# Mutating a minibinder against a STAS/SEC14 domain-containing protein

The target is a STAS/SEC14 domain-containing protein from Hymenobacteraceae.

Target sequence: MRRKAYAPVAKQEQDRQPKPMETESYLQLDTDRLHLLLVLHWQGFVPSEVYREGLQEALQVTRKGGLQSWVMDMKHMKVIRQADQEWTIATWFPTFQLLGIRRLAFVVSDDIFNQMAVSSMVATLRPKMRTEVEYFQELNSALRWAQESSGTLSDFGRFSVK

Starting minibinder: QDYKLLNFVIDAVVEFYEDHPVIVDLTRSSFAATAKLVPIDDNDDDMIASTAEYAADLVYQQLLKDGKALVSEDEFIEDFMDVALDAIEEYRSQ

Modelled complex:
């Protein structure tokens, strides 16, 4: 009874695809062009290739559409791999910052390890960021808050303070 | 605290890697480190699976840092998690 651990297994493993063709089973991108909003619906224990390609695609969609706010729906997302967290901070975020996204809402994951990863990345990036970040328990609350950044009545509605 | 399912999962993964003492040691230390981060609900199979996911990532990253990663990240994590998930099913099926 052994172990073949940690060596290429030449049996059923040939059915394994080195690259998942199922990006949609882990990530769905939705745009709302009326509110200049991108929604990212994450799900599962996302492989690095899907995670990184998904976040890069989000940047391209944002640039092409002139989008100004994001919602990261992480409710069903699980652990984010350490190397992907490091890549997000070191490689992806500098490009994200150039887009000038105004609001970034997170729908909090049911998975505590995801919550810790997201909180840690935001804490690391906070000193460098001008994006307004908020956390929500429900998608609809996140959508409403993120939508307030587009079509803003900046001249009279929102800065009339108390 | 009596972590019957979690320990069953750890033992299954350790047995799978029994010919690799470095991975055995990393597996035990990574599960221990993960269990210190949050209170583990041993009756929540999804939480046990997520604990194993987090531990698998810790093990692989340490193998990379030590120059001992012999397979790709996806291949390692898939094998680790196949064993962990099978162990959860086995434990529940009694």
């Amino acid at each position: 009874m052994r172990r073949k651990a940690y060596a290429p297994v030449a049996k059923q493993e040939q059915d394994r695809q080195p690259k998942p063709m199922e990006t949609e089973s882990y990530l769905q991108l939705d745009t709302d062009r009326l509110h200049l909003l991108l929604v990212l619906h994450w799900q599962g224990f996302v492989p690095s290739e899907v995670y990184r390609e998904g976040l890069q695609e989000a940047l391209q969609v944002t640039r092409k559409g002139g989008l100004q706010s994001w919602v990261m729906d992480m409710k069903h997302m699980k652990v984010i791999r350490q190397a992907d967290q490091e890549w997000t901070i070191a490689t992806w975020f500098p490009t994200f910052q150039l887009l000038g996204i105004r609001r970034l809402a997170f729908v909090v994951s049911d998975d505590i390890f995801n919550q810790m990863a997201v909180s840690s990345m935001v804490a690391t990036l906070r000193p460098k960021m001008r994006t307004e970040v908020e956390y929500f328990q429900e998608l609809n609350s996140a959508l409403r808050w993120a939508q307030e950044s587009s079509g803003t009545l900046s001249d009279f509605g929102r800065f009339s303070v108390k | 605290q009596d972590y019957k399912l979690l320990n069953f999962v750890i033992d299954a993964v350790v047995e799978f890697y029994e010919d690799h003492p470095v991975i055995v040691d990393l597996t035990r230390s990574s599960f221990a480190a993960t269990a210190k981060l949050v209170p583990i609900d041993d009756n929540d199979d999804d939480m046990i699976a997520s604990t194993a996911e987090y531990a698998a990532d810790l093990v692989y990253q340490q193998l990379l840092k030590d120059g001992k990663a012999l397979v790709s990240e996806d291949e390692f994590i898939e094998d680790f998690m196949d064993v962990a998930l099978d162990a959860i099913e086995e434990y529940r099926s009694q």

Nothing here comes from a binding measurement; the structures and effects are all predicted.

## 1. S50D

Binder S50, in helix 3, hydrogen-bonds to target K78 and D111 and rests against F113. Swapped into the starting design, S50D sharply impairs predicted binding.

The aspartate forms a salt bridge with target K78 but puts negative charge beside D111, and binder E53 loses its own bridge to K78. This spot probably needs a small, neutral hydroxyl that suits both charged neighbours. S50 stays.

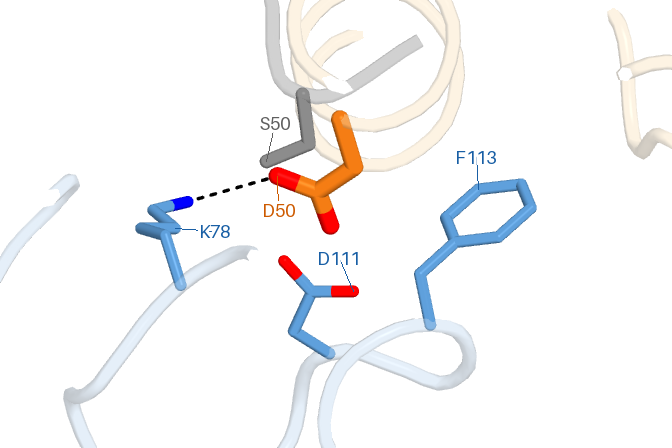
S50D with target K78, D111 and F113, showing the old side chain in gray, the new one in orange and target residues in blue. The close-ups each come from a single predicted structure, whose polar contacts are dashed; a bond that most other predictions lack is treated as absent in the text.

## 2. M81S

Binder M81, in helix 4, only grazes target F45. The predicted call on M81S: essentially no effect on binding.

Serine is just as marginal a neighbour, so the methionine's bulk seems to add little here. The running best is unchanged.

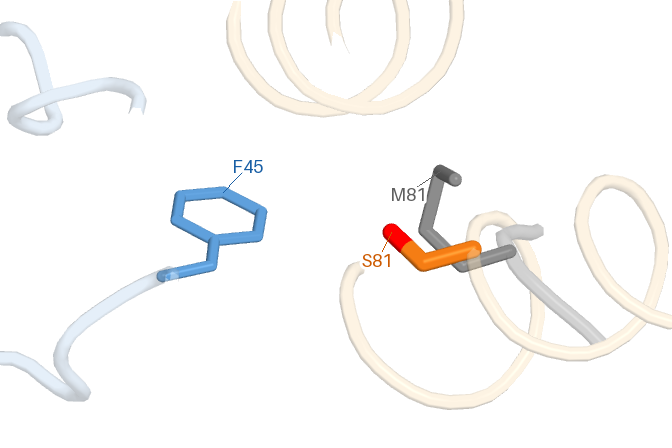
M81S with target F45.

## 3. Y17R

Binder Y17, in helix 1, lies against target A5 and Y6. Once Y17R is introduced, the modelled binding is neither clearly tighter nor weaker.

Arginine finds no lasting partner, the pose shifts, and binder H20 and I23 stop packing against target Y6. That suggests these loop contacts are dispensable. Y17 is kept.

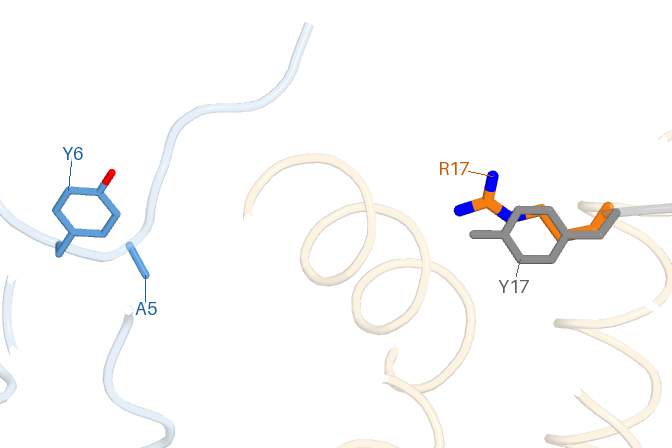
Y17R with target A5 and Y6.

## 4. V71M

V71 sits in the binder loop before helix 4 and touches target Y6. Swapped into the running best, V71M leaves predicted binding about the same.

Methionine makes no stable contact, and as the binder shifts, its H20, I23 and K68 also lose interactions with Y6. The target loop may have several comparable ways to settle. V71 remains.

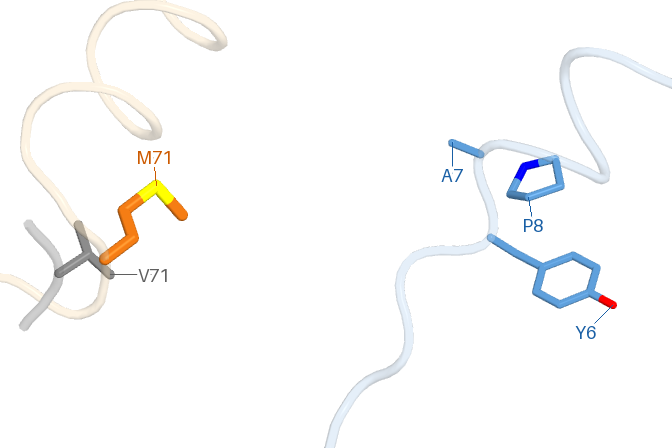
V71M with target Y6, A7 and P8.

## 5. E75S

Binder E75, in helix 4, just brushes target R16. For E75S, the prediction is little change in binding.

Serine has no persistent target contact, and the glutamate was probably too peripheral for its charge to matter. The mutation is not carried forward.

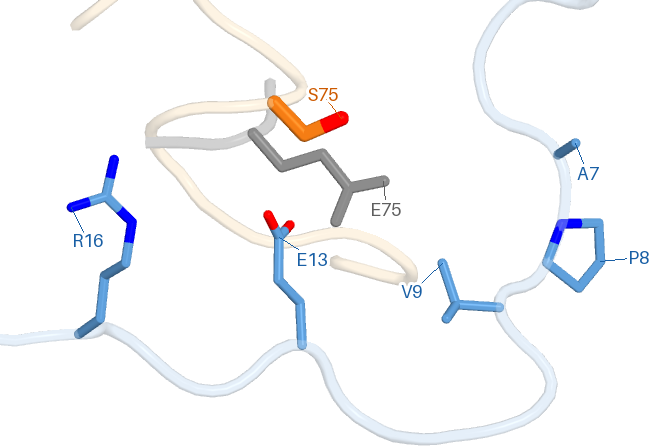
E75S with target A7, P8, V9, E13 and R16.

## 6. E53P

Binder E53, in helix 3, packs against target F45, K78 and V79 and forms a salt bridge with K78. With E53P in place, the design is predicted to be a much weaker binder.

Proline still touches F45 and V79 but loses K78. Binder S50 also loses its hydrogen bond to K78, and binder Y54 its contact with V79. Proline lacks the backbone NH a helix relies on, so it likely distorts this key helix. The mutant is dropped.

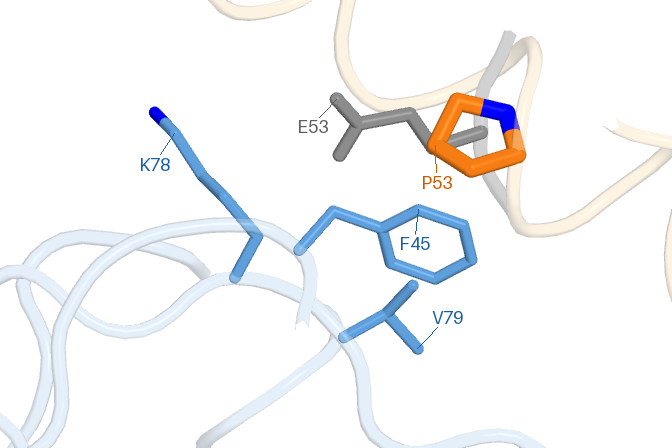
E53P with target F45, K78 and V79.

## 7. I23M

Binder I23, in helix 2, leans on target Y6. Putting I23M into the running best hardly alters predicted binding.

Methionine makes only glancing contact with Y6, so close packing here looks optional. I23 stays.

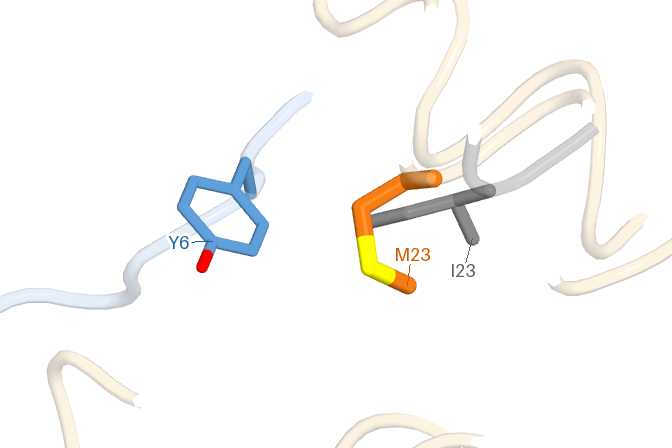
I23M with target Y6.

## 8. S50M

S50M replaces the binder serine that hydrogen-bonds to target K78 and D111 beside F113. The predicted call: greatly reduced binding.

This mutant has no reliable modelled pose, so its contacts cannot be read. Methionine is bulkier and cannot replace the hydroxyl's bonds. Together with S50D, this suggests the site wants something small, polar and uncharged. Serine is retained.

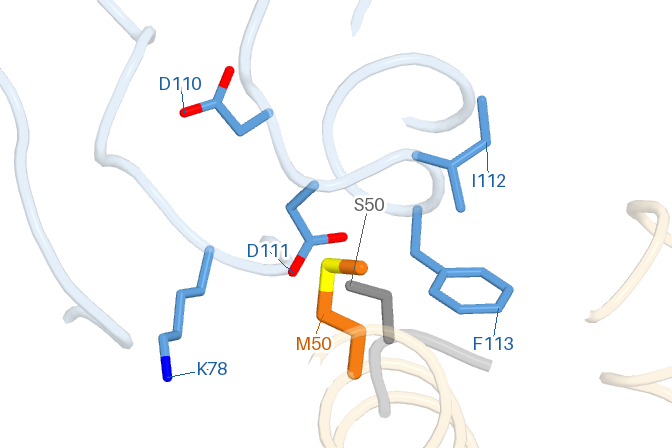
S50M with target K78, D110, D111, I112 and F113.

## 9. D57E

Binder D57, in helix 3, contacts target R81 and Q82 and hydrogen-bonds to the Q82 backbone. Once D57E is introduced, the design becomes a weaker binder in the prediction.

Glutamate keeps those contacts and also reaches the backbone of target A83. Elsewhere, contacts reshuffle: binder D46 and E53 gain salt bridges to target K78 and R81, respectively, while binder L37 leaves target M116 and binder S50 loses K78. The extra methylene may disturb how the helix seats, despite the added bonds. D57 stays.

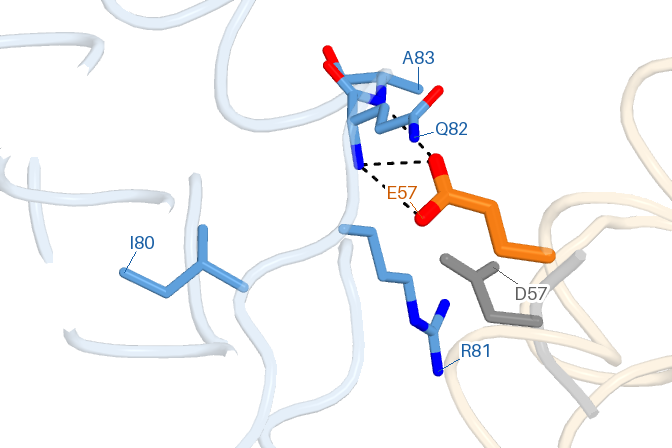
D57E with target I80, R81, Q82 and A83.

## 10. E73L

Binder E73, in helix 4, forms a salt bridge with target R81. Swapped into the running best, E73L makes no real difference to predicted binding.

Leucine packs against R81 instead, while binder E53 switches its salt bridge from target K78 to R81, possibly compensating. Binder S50 loses its bond to K78 too, so that bond alone seems expendable. E73 is kept.

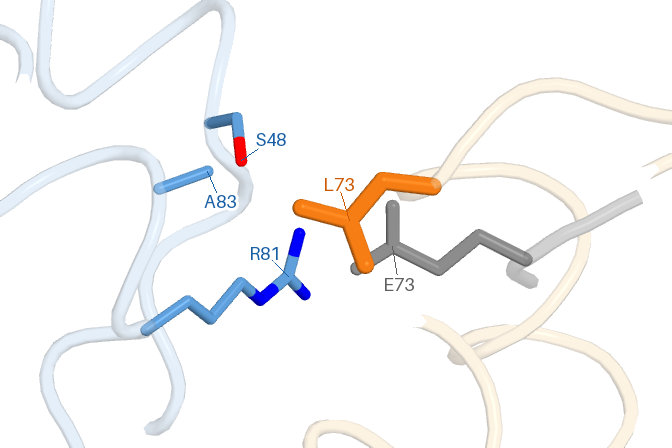
E73L with target S48, R81 and A83.

## 11. L63E

Binder L63, in helix 3, is in contact with target Y6. The computed verdict on L63E: binding is roughly unchanged.

Glutamate holds no target contact, the pose moves, and binder K68 and L70 lose their backbone hydrogen bonds to Y6. Again, the grip on Y6 appears to count for little. The running best stands.

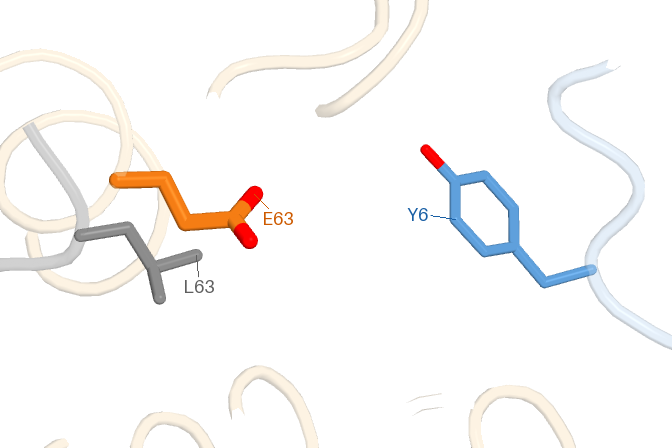
L63E with target Y6.

## 12. L70W

Binder loop residue L70 meets target Y6 through both packing and a backbone hydrogen bond. With L70W, the design is expected to bind about as well as before.

Tryptophan keeps neither interaction, and the shifted pose costs binder H20, I23 and K68 contacts with Y6. The large ring apparently finds no pocket to fill. L70 remains.

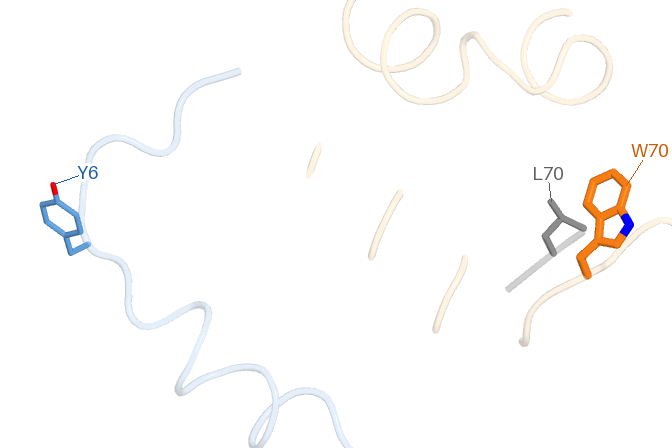
L70W with target Y6.

## 13. A35K

Binder A35, in helix 2, has no consistent contact with the target. Swapped into the running best, A35K boosts predicted binding.

Lysine makes no lasting contact either, and binder E53 and Y54 stop packing against target V79, so the contacts don't explain the gain. An effect on the acidic binder's own charge balance is possible, but only a guess. This mutant becomes the running best.

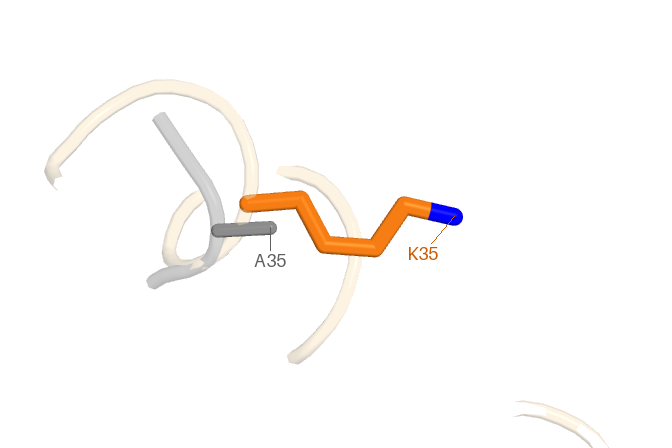
A35K, with no target residue near enough to be drawn.

## 14. E53Y

In the A35K background, binder E53 touches target F45 and forms a salt bridge with K78, but also lies near the like-charged D111. The predicted call on E53Y: enhanced binding.

Tyrosine packs against target F45, V79 and R81 and hydrogen-bonds to R81. The pose shifts, binder Y54 regains target V79, and binder F16 moves from target A5 to A7 and P8.

The ring probably covers this largely nonpolar patch better while removing repulsion from D111. Both tyrosine and proline give up the K78 salt bridge, so that loss alone is unlikely to explain the E53P result. E53Y joins A35K in the running best.

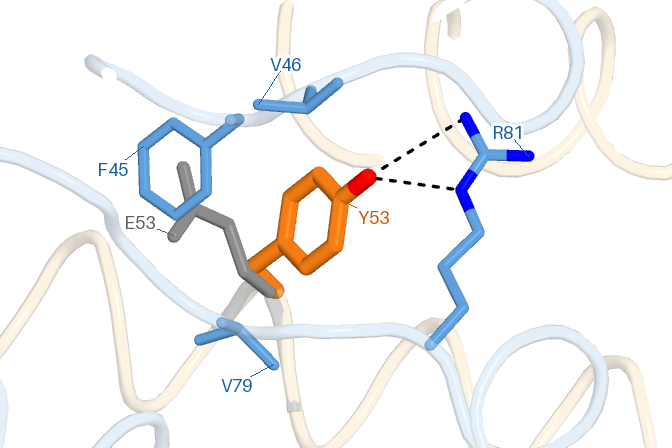
E53Y with target F45, V46, V79 and R81, the old binder overlaid on the new pose.

## 15. E75D

Binder E75, in helix 4, now skims target R3 and K4. Once E75D is introduced, predicted binding is neither appreciably tighter nor weaker.

The shorter aspartate has no steady partner. As with E75S, the position seems to lie outside the working interface. E75 stays.

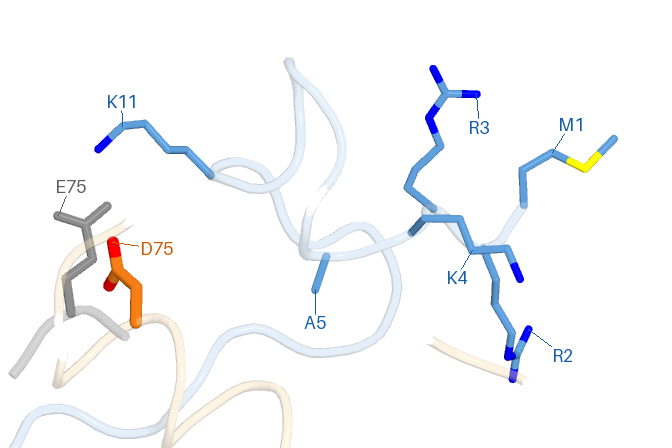
E75D with target M1, R2, R3, K4, A5 and K11.

## 16. F16H

Binder F16, in helix 1, rests against target A7, P8 and K11. Swapped into the running best, F16H leaves computed binding much as it was.

Histidine keeps none of these contacts, though binder H20 picks up target A5. The target's N-terminal stretch again seems tolerant of rearrangement. F16 is kept.

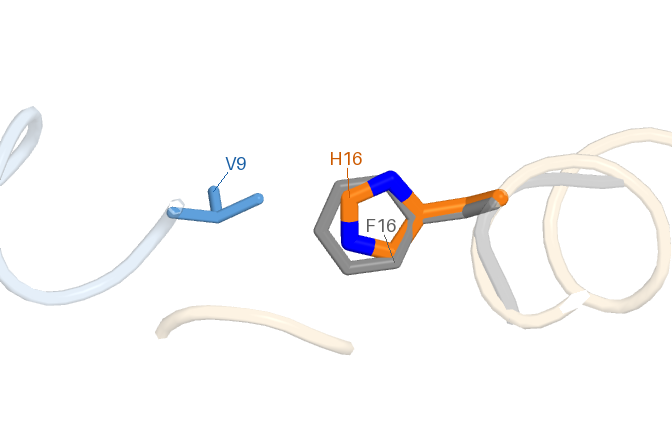
F16H with target V9, the old binder overlaid on the new pose.

## The best design and what this target wants

The best design carries A35K and E53Y. It is predicted to bind far better than the start, with a confidently modelled interface.

Final sequence: QDYKLLNFVIDAVVEFYEDHPVIVDLTRSSFAATKKLVPIDDNDDDMIASTAYYAADLVYQQLLKDGKALVSEDEFIEDFMDVALDAIEEYRSQ

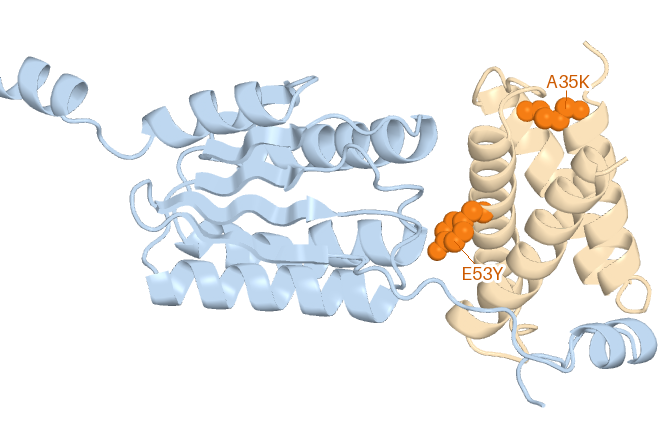
The whole final complex, with the target in pale blue, the binder in pale orange and side chains that differ from the start as orange spheres.

The predictions put the most sensitive positions on binder helix 3. They favor a small, neutral serine at 50, bonding to target D111 beside F113; tyrosine at 53, covering target F45, V79 and R81; and a short aspartate at 57, meeting the target Q82 backbone. They also favor lysine at binder position 35, for unclear reasons.

Binder T34, L37, V38, T51 and Y54 pack against the hydrophobic patch formed by target I112, F113 and M116, though none was mutated to test its importance. Binder E73 and D74 pair with target R81, but the charge at 73 was dispensable in the starting background. The many contacts around target Y6 tolerate single mutations without a predicted gain or loss.

The predictions argue against negative charge or bulk at binder position 50, proline at 53, and lengthening the acid at 57.